Target, a toxin from Cyclobacteriaceae (possibly one domain of it): MGDYKLSNAAKRDLSSIYEFGIETFGIHQARIYLNKLHKAFLILAENRELGHDVSEFAEGLRRYIFDSHAIFYLPIDSGVFIVRVLGQQMDYKKHIK
Starting binder, a designed minibinder of 79 residues: SISKEKIKKLREEFEKDMDEVKELAKKGDLKKKQELLKKLLKKYNDFAKELVEAIKNNPELMDAAEEFLAQYIAALAAQ

A model of the two together, with the target as the first chain:
Amino acid sequence: MGDYKLSNAAKRDLSSIYEFGIETFGIHQARIYLNKLHKAFLILAENRELGHDVSEFAEGLRRYIFDSHAIFYLPIDSGVFIVRVLGQQMDYKKHIK
Amino acid sequence: SISKEKIKKLREEFEKDMDEVKELAKKGDLKKKQELLKKLLKKYNDFAKELVEAIKNNPELMDAAEEFLAQYIAALAAQ
Repeated sequence: MGDYKLSNAAKRDLSSIYEFGIETFGIHQARIYLNKLHKAFLILAENRELGHDVSEFAEGLRRYIFDSHAIFYLPIDSGVFIVRVLGQQMDYKKHIK
Repeated sequence: SISKEKIKKLREEFEKDMDEVKELAKKGDLKKKQELLKKLLKKYNDFAKELVEAIKNNPELMDAAEEFLAQYIAALAAQ
């Protein structure tokens, strides 16, 4: 079975997603969404080629769209390494700064 | 031949290059911002690829490489 590992940046991304979810939809929906992300990471760990190769700018890096977030990950021998989990329009601008 | 020092130096260079992108965004010049962003992503593309391979082979470089890739991916997502 494949497994997933989270970068420190991805852990911070998930914390931000959880906090936004609590403020916007309440704690129950925020927990449901994090559980769905966890399941998405497991699916990627078992199907490492499921996302798109982002080859024009970063060969080896892959992107998978899950709901309103893009999951950026690297295939590794044991599964996948999740590097970032970014909102498609707004959240990633904060991380540039 | 990748070292922690080289990764840190190039991360700092990338951050400085991205300052120009941020200034164009503040001016509202979205076309020039997009053109410069694409050019910068290509400038650092070979290094980003090298770091991806480095993480697979050298766990001791992971923290330094992660910080660069986190910034690079944020720029890529902003494209």

The site on the target is mostly greasy, with charge around it. F57 and L61 sit in a loop; F72, L74, F81, V83 and R84 lie on strands; N8, R12, Y92 and I96 are on helices. The binder meets it mainly with helices 2 and 3. In the starting model, binder L41, N45, Y72, L76 and Q79 gather around target F57, I73 reaches L61, F72, V83 and R84, M62 rests against F81, and E66 bonds to the backbone of N8. Structures and outcomes alike are computed, not measured: each effect comes from comparing how a structure prediction model scores the interfaces.

Round 1 makes two changes to the binder, K22V and A70Q. The pair ranks worse, so the start remains the running best. K22, on helix 1, has no steady contact, and V22 only grazes target Y92 and K93. On helix 3, A70 lies against target R84 and hydrogen-bonds to it through its own backbone. Q70 keeps both, adds a side-chain hydrogen bond to R84 and reaches A9. The contacts grow while the ranking falls, so they don't explain the result.

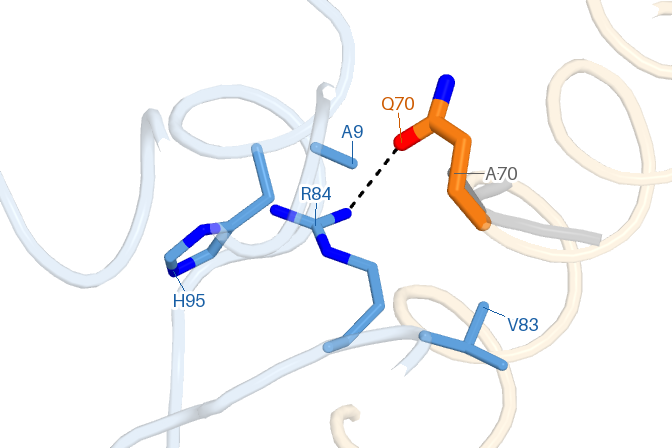
Binder A70->Q in close-up, old side chain gray, new one orange, with target A9, V83, R84 and H95 in blue. These views use one predicted model apiece and draw its polar contacts as dashes; the text goes by what most predictions agree on, which may be fewer bonds.

Round 2 tries N45S with A70F. It is expected to reduce affinity by a large margin, and the running best is unchanged. N45, on helix 2, hydrogen-bonds through its side chain to the backbone of target E56 and F57 and lies against F57. Neither new residue gets a trustworthy placement. Serine is shorter than asparagine and phenylalanine far bulkier than alanine, so a lost bond and crowding near R84 are both plausible, but the pair can't be separated.

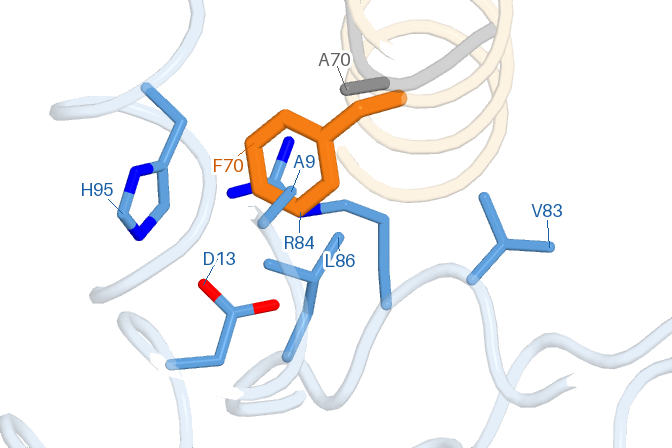
Binder A70->F laid onto the earlier design's pose, with target A9, D13, V83, R84, L86 and H95.

Round 3 pairs K26E with I55T, and this too ranks worse; nothing is carried forward. Position 26, on helix 1, has no steady contact with either residue. I55, on helix 2, lightly touches target L74, and T55 loses even that. Elsewhere, N45 and Q79 no longer rest against F57. Threonine is more polar than isoleucine, which probably suits greasy L74 less well.

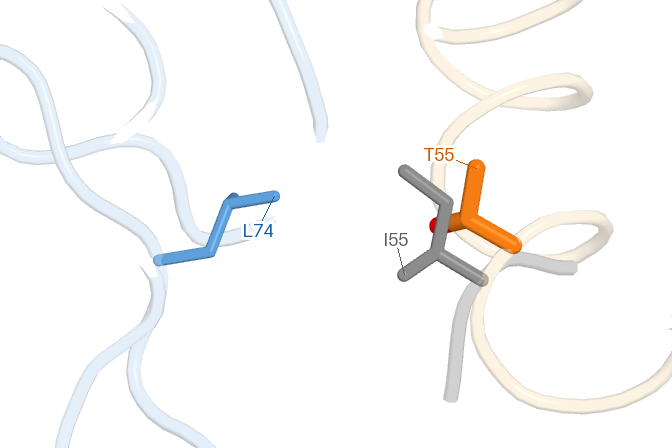
Binder I55->T in close-up, with target L74.

In round 4 the changes are V52G and Y72H. They are expected to hurt, and the starting design stays in place. V52, on helix 2, sits against target L74; Y72, on helix 3, covers F57 and A58 and bonds through its side chain to the backbone of F57. Neither replacement is placed with confidence. Glycine has no side chain to offer L74, which may be part of the loss, though histidine could be responsible as well.

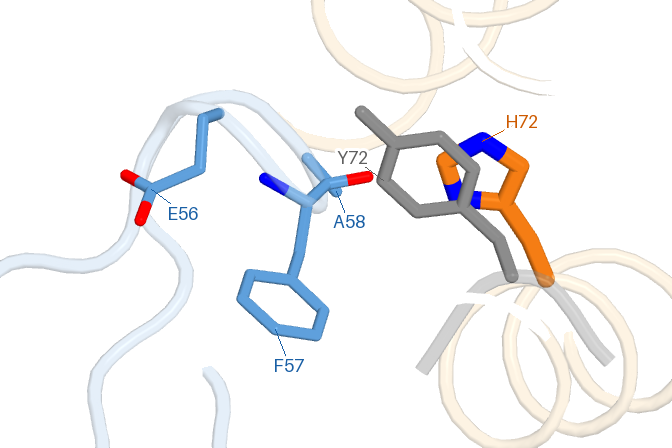
Binder Y72->H in close-up, with target E56, F57 and A58.

Round 5 brings K49R and I73V. Together they rank better, and both are carried into a new running best. On helix 2, K49 lies against target E59, while R49 hydrogen-bonds to the backbone of E56 and covers F57 and A58. On helix 3, V73 keeps L61, F72 and R84 but gives up V83. N45 loses its bond to the F57 backbone and Q79 its contact with F57. Arginine's larger polar head may account for the new contacts at 49; the share owed to valine is unknown.

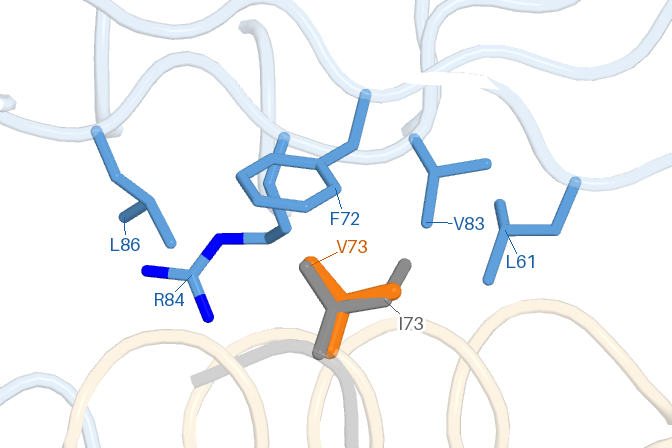
Binder I73->V in close-up, with target L61, F72, V83, R84 and L86.

Round 6 changes two helix 3 neighbors, A70I and Y72M. The result ranks far worse, and the running best holds. A70 still has its backbone bond to target R84, and Y72 lies against F57. The model settles on no reliable position for I70 or M72. Methionine lacks tyrosine's aromatic ring and hydroxyl, a likely handicap beside F57, but bulkier I70 may matter just as much.

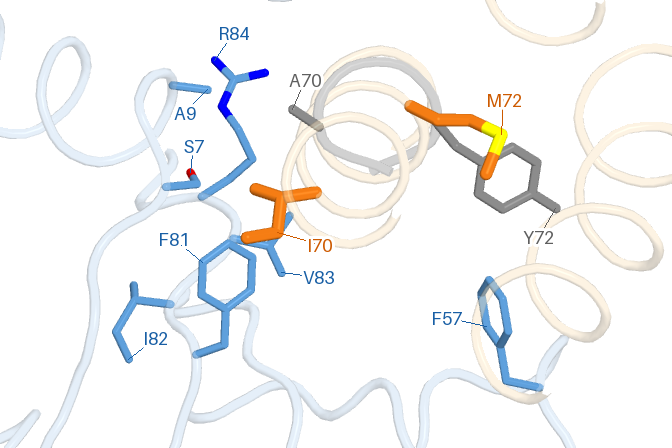
Binder A70->I and Y72->M laid onto the earlier design's pose, with target S7, A9, F57, F81, I82, V83 and R84.

Round 7 tests K56R and E66D, and the pair is expected to reduce affinity; neither is kept. On helix 2, R56 adds only faint touches to target P75 and D77 beside the existing one to G60. On helix 3, D66 keeps its hydrogen bonds to N8 and its contact with S7, but loses F81. A70 also stops resting against R84, and A77 leaves F72. Aspartate is one carbon shorter than glutamate, which may be why F81 falls out of reach.

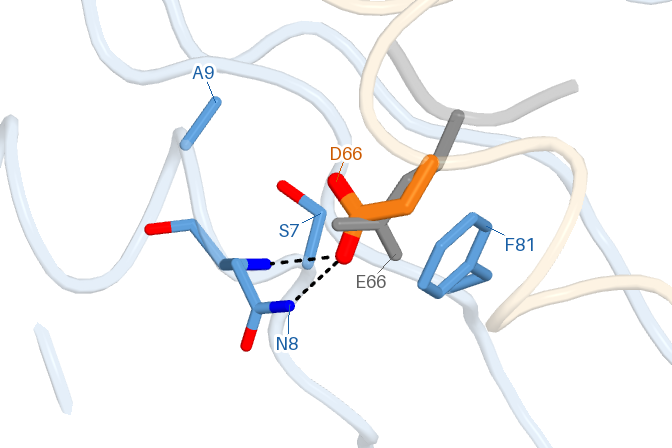
Binder E66->D in close-up, with target S7, N8, A9 and F81.

Round 8 combines L41H with Y72H. It ranks far worse, so the running best stands. L41, on helix 2, has no steady contact in this design, whereas Y72 still covers target F57. Both histidines lack a dependable pose. A smaller, more polar ring at 72 may serve F57 less well than tyrosine, but the contribution of H41 remains open.

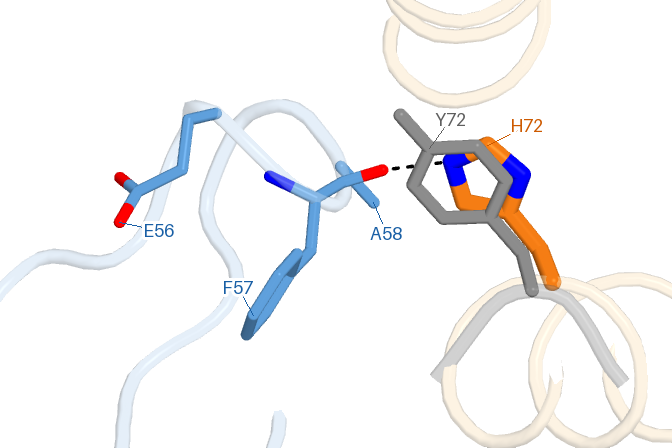
Binder Y72->H in close-up, with target E56, F57 and A58.

Round 9 puts in L76F and A77P, near the end of helix 3. A large drop in affinity is expected, and the design is set aside. L76 sits against target V54; F76 turns to F57 instead. A77 rests on F72, while P77 has only a slight touch on F57. N45 regains a bond to the F57 backbone and R49 a contact with E59, but V73 loses L61. Proline fits poorly inside helices, a probable cost here, though F76 is not cleared.

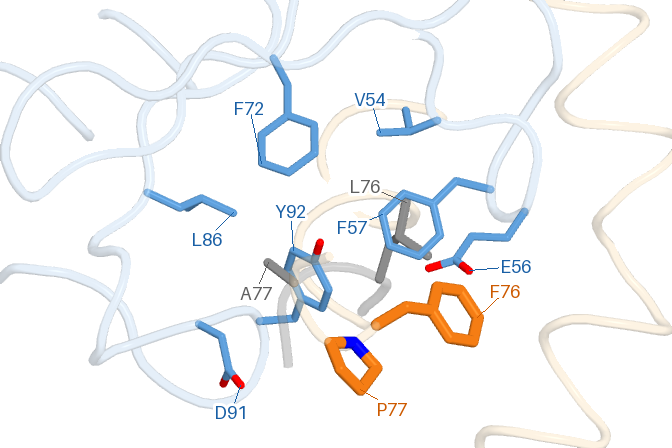
Binder L76->F and A77->P in close-up, with target V54, E56, F57, F72, L86, D91 and Y92.

Round 10 introduces F14I and K33L. The pair ranks far better and becomes the running best, both changes included. Position 14, on helix 1, touches nothing steadily before or after. On helix 2, K33 has no steady contact, but L33 lies against target Y92. M62 also gains L74, and Y72 gains L61. A greasy side chain plausibly suits the aromatic ring of Y92 better than a charged one, though F14I is never tested apart.

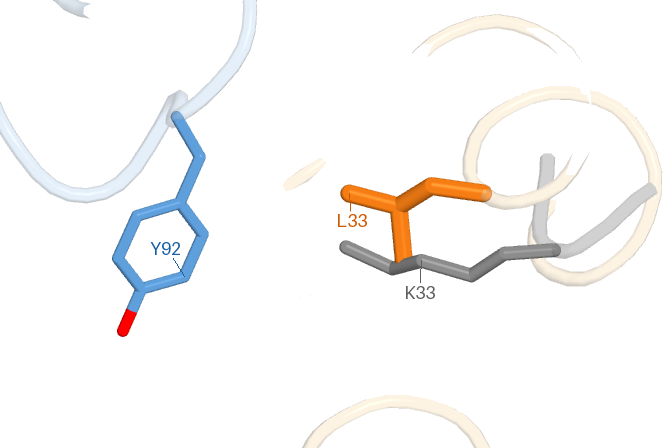
Binder K33->L in close-up, with target Y92.

Round 11 makes A70S and V73I on helix 3. This is expected to hurt badly, and the running best is kept. S70 holds the backbone bond to target R84 and adds one from its side chain, but no longer packs against R84. I73 recovers V83 alongside L61, F72 and R84. L41, Y72 and L76 all gain F57, while Y72 loses L61. With so many contacts gained, the list doesn't account for the fall.

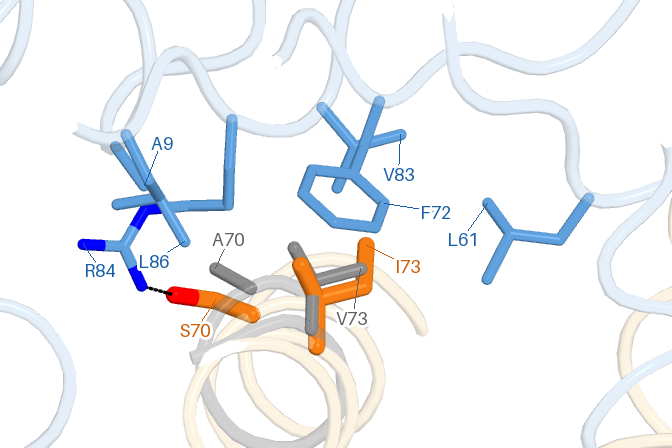
Binder V73->I and A70->S in close-up, with target A9, L61, F72, V83, R84 and L86.

Round 12 offers L30K and M62F. The two rank better and are both carried forward in a new running best. K30, on helix 2, stays against target Y92 as leucine did. On helix 3, M62 touches L74 and F81; F62 covers S7, F81 and V83. I55 gains L74 and F81, P59 gains F81, and E66 loses F81. An aromatic ring is a natural partner for F81, so F62 may well help, but the pair is not split.

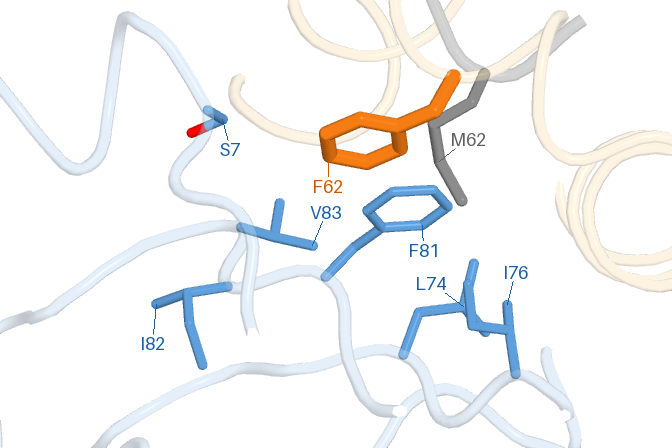
Binder M62->F in close-up, with target S7, L74, I76, F81, I82 and V83.

Round 13 sets Q34K beside L76R. It ranks far worse, and the running best is unchanged. Position 34, on helix 2, has no steady contact either way. R76 leaves target V54, yet gains F57 and hydrogen bonds to the backbone of E56 and F57. Meanwhile V21 loses I96, and A25 and K30 lose Y92. Placing a charge where leucine met a greasy valine may cost more than the new bonds return.

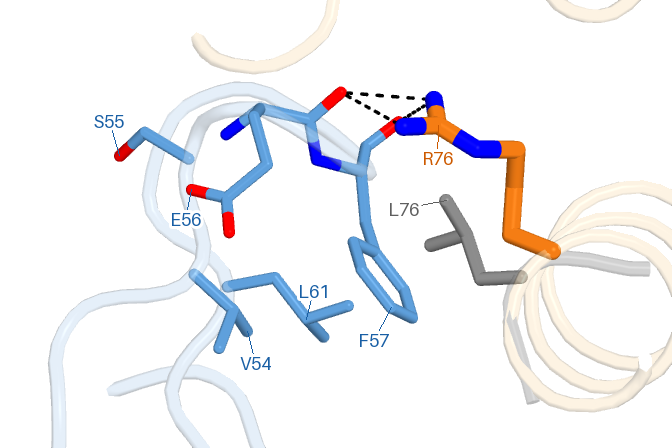
Binder L76->R in close-up, with target V54, S55, E56, F57 and L61.

Round 14 returns to L76R, now with L41S. Affinity is again expected to fall by a wide margin, and neither change stays. L41 has no steady target contact to lose, while L76 gives up V54. Both new side chains lack a clear placement. The same concern about charge at 76 applies, with S41 as a second possible cause.

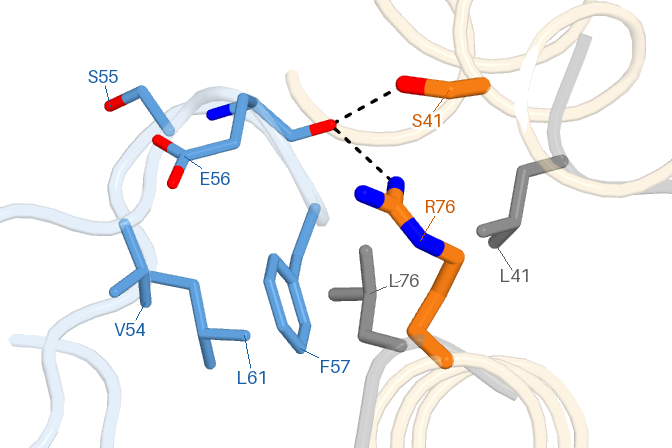
Binder L76->R and L41->S in close-up, with target V54, S55, E56, F57 and L61.

Round 15 joins F62R to L76R. The double change ranks far worse, leaving the running best as it is. F62 covers target S7, F81 and V83, and L76 meets V54; neither arginine is modelled with confidence. Two greasy side chains become charged at once, which likely suits F81, V83 and V54 poorly.

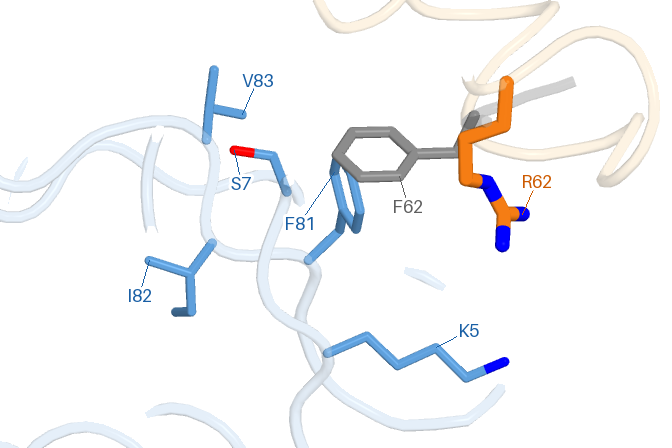
Binder F62->R in close-up, with target K5, S7, F81, I82 and V83.

Round 16 tries A48M and A70K. It is expected to reduce affinity strongly, and the running best holds. A48, on helix 2, only brushes target A58, while A70 has its backbone bond and packing at R84. Neither new residue finds a reliable pose. A lysine at 70 would bring positive charge toward positive R84, a plausible penalty, but M48 may share the blame.

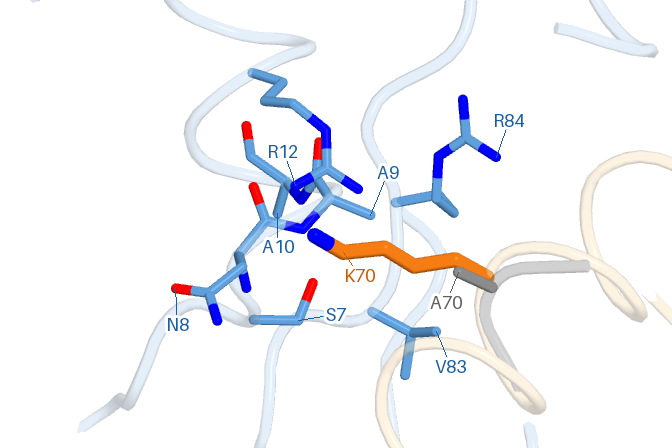
Binder A70->K laid onto the earlier design's pose, with target S7, N8, A9, A10, R12, V83 and R84.

The overall best is the design from round 12, carrying F14I, L30K, K33L, K49R, M62F and I73V. It ranks far better than the start, and its interface is modelled with confidence: SISKEKIKKLREEIEKDMDEVKELAKKGDKKKLQELLKKLLKKYNDFARELVEAIKNNPELFDAAEEFLAQYVAALAAQ

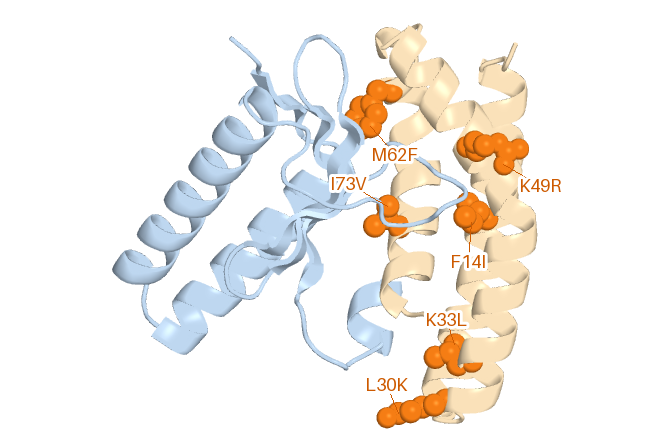
The whole final complex, target pale blue and binder pale orange, with the side chains that differ from the start as orange spheres.

What this target wants, as far as the predictions go, is a greasy, partly aromatic face with polar groups at chosen points. Binder position 62 favors phenylalanine against F81 and V83, and position 33 favors leucine against Y92 and I96. Position 76 favors leucine: arginine there ranks far worse with three different partners, and phenylalanine does so beside a proline. At 73, valine is in the better design both times it is compared with isoleucine, though never alone. Tyrosine at 72 outranks histidine and methionine, always in paired changes.

Position 70 favors alanine, beside R84. Glutamine, phenylalanine, isoleucine, serine and lysine all rank worse there, each with a companion change, so neither size nor charge alone explains the pattern. Arginine at 49 looks useful near F57, and glutamate at 66 is preferred over aspartate for S7 and the backbone of N8, both with the same caveat. In the final model, acidic D63 and E67 also pair with basic K5 and R12; neither is varied, so keeping them is a sensible default rather than a tested lesson. The predictions advise against charge at 62 or 76, proline near the end of helix 3, and judging a change by its number of contacts alone.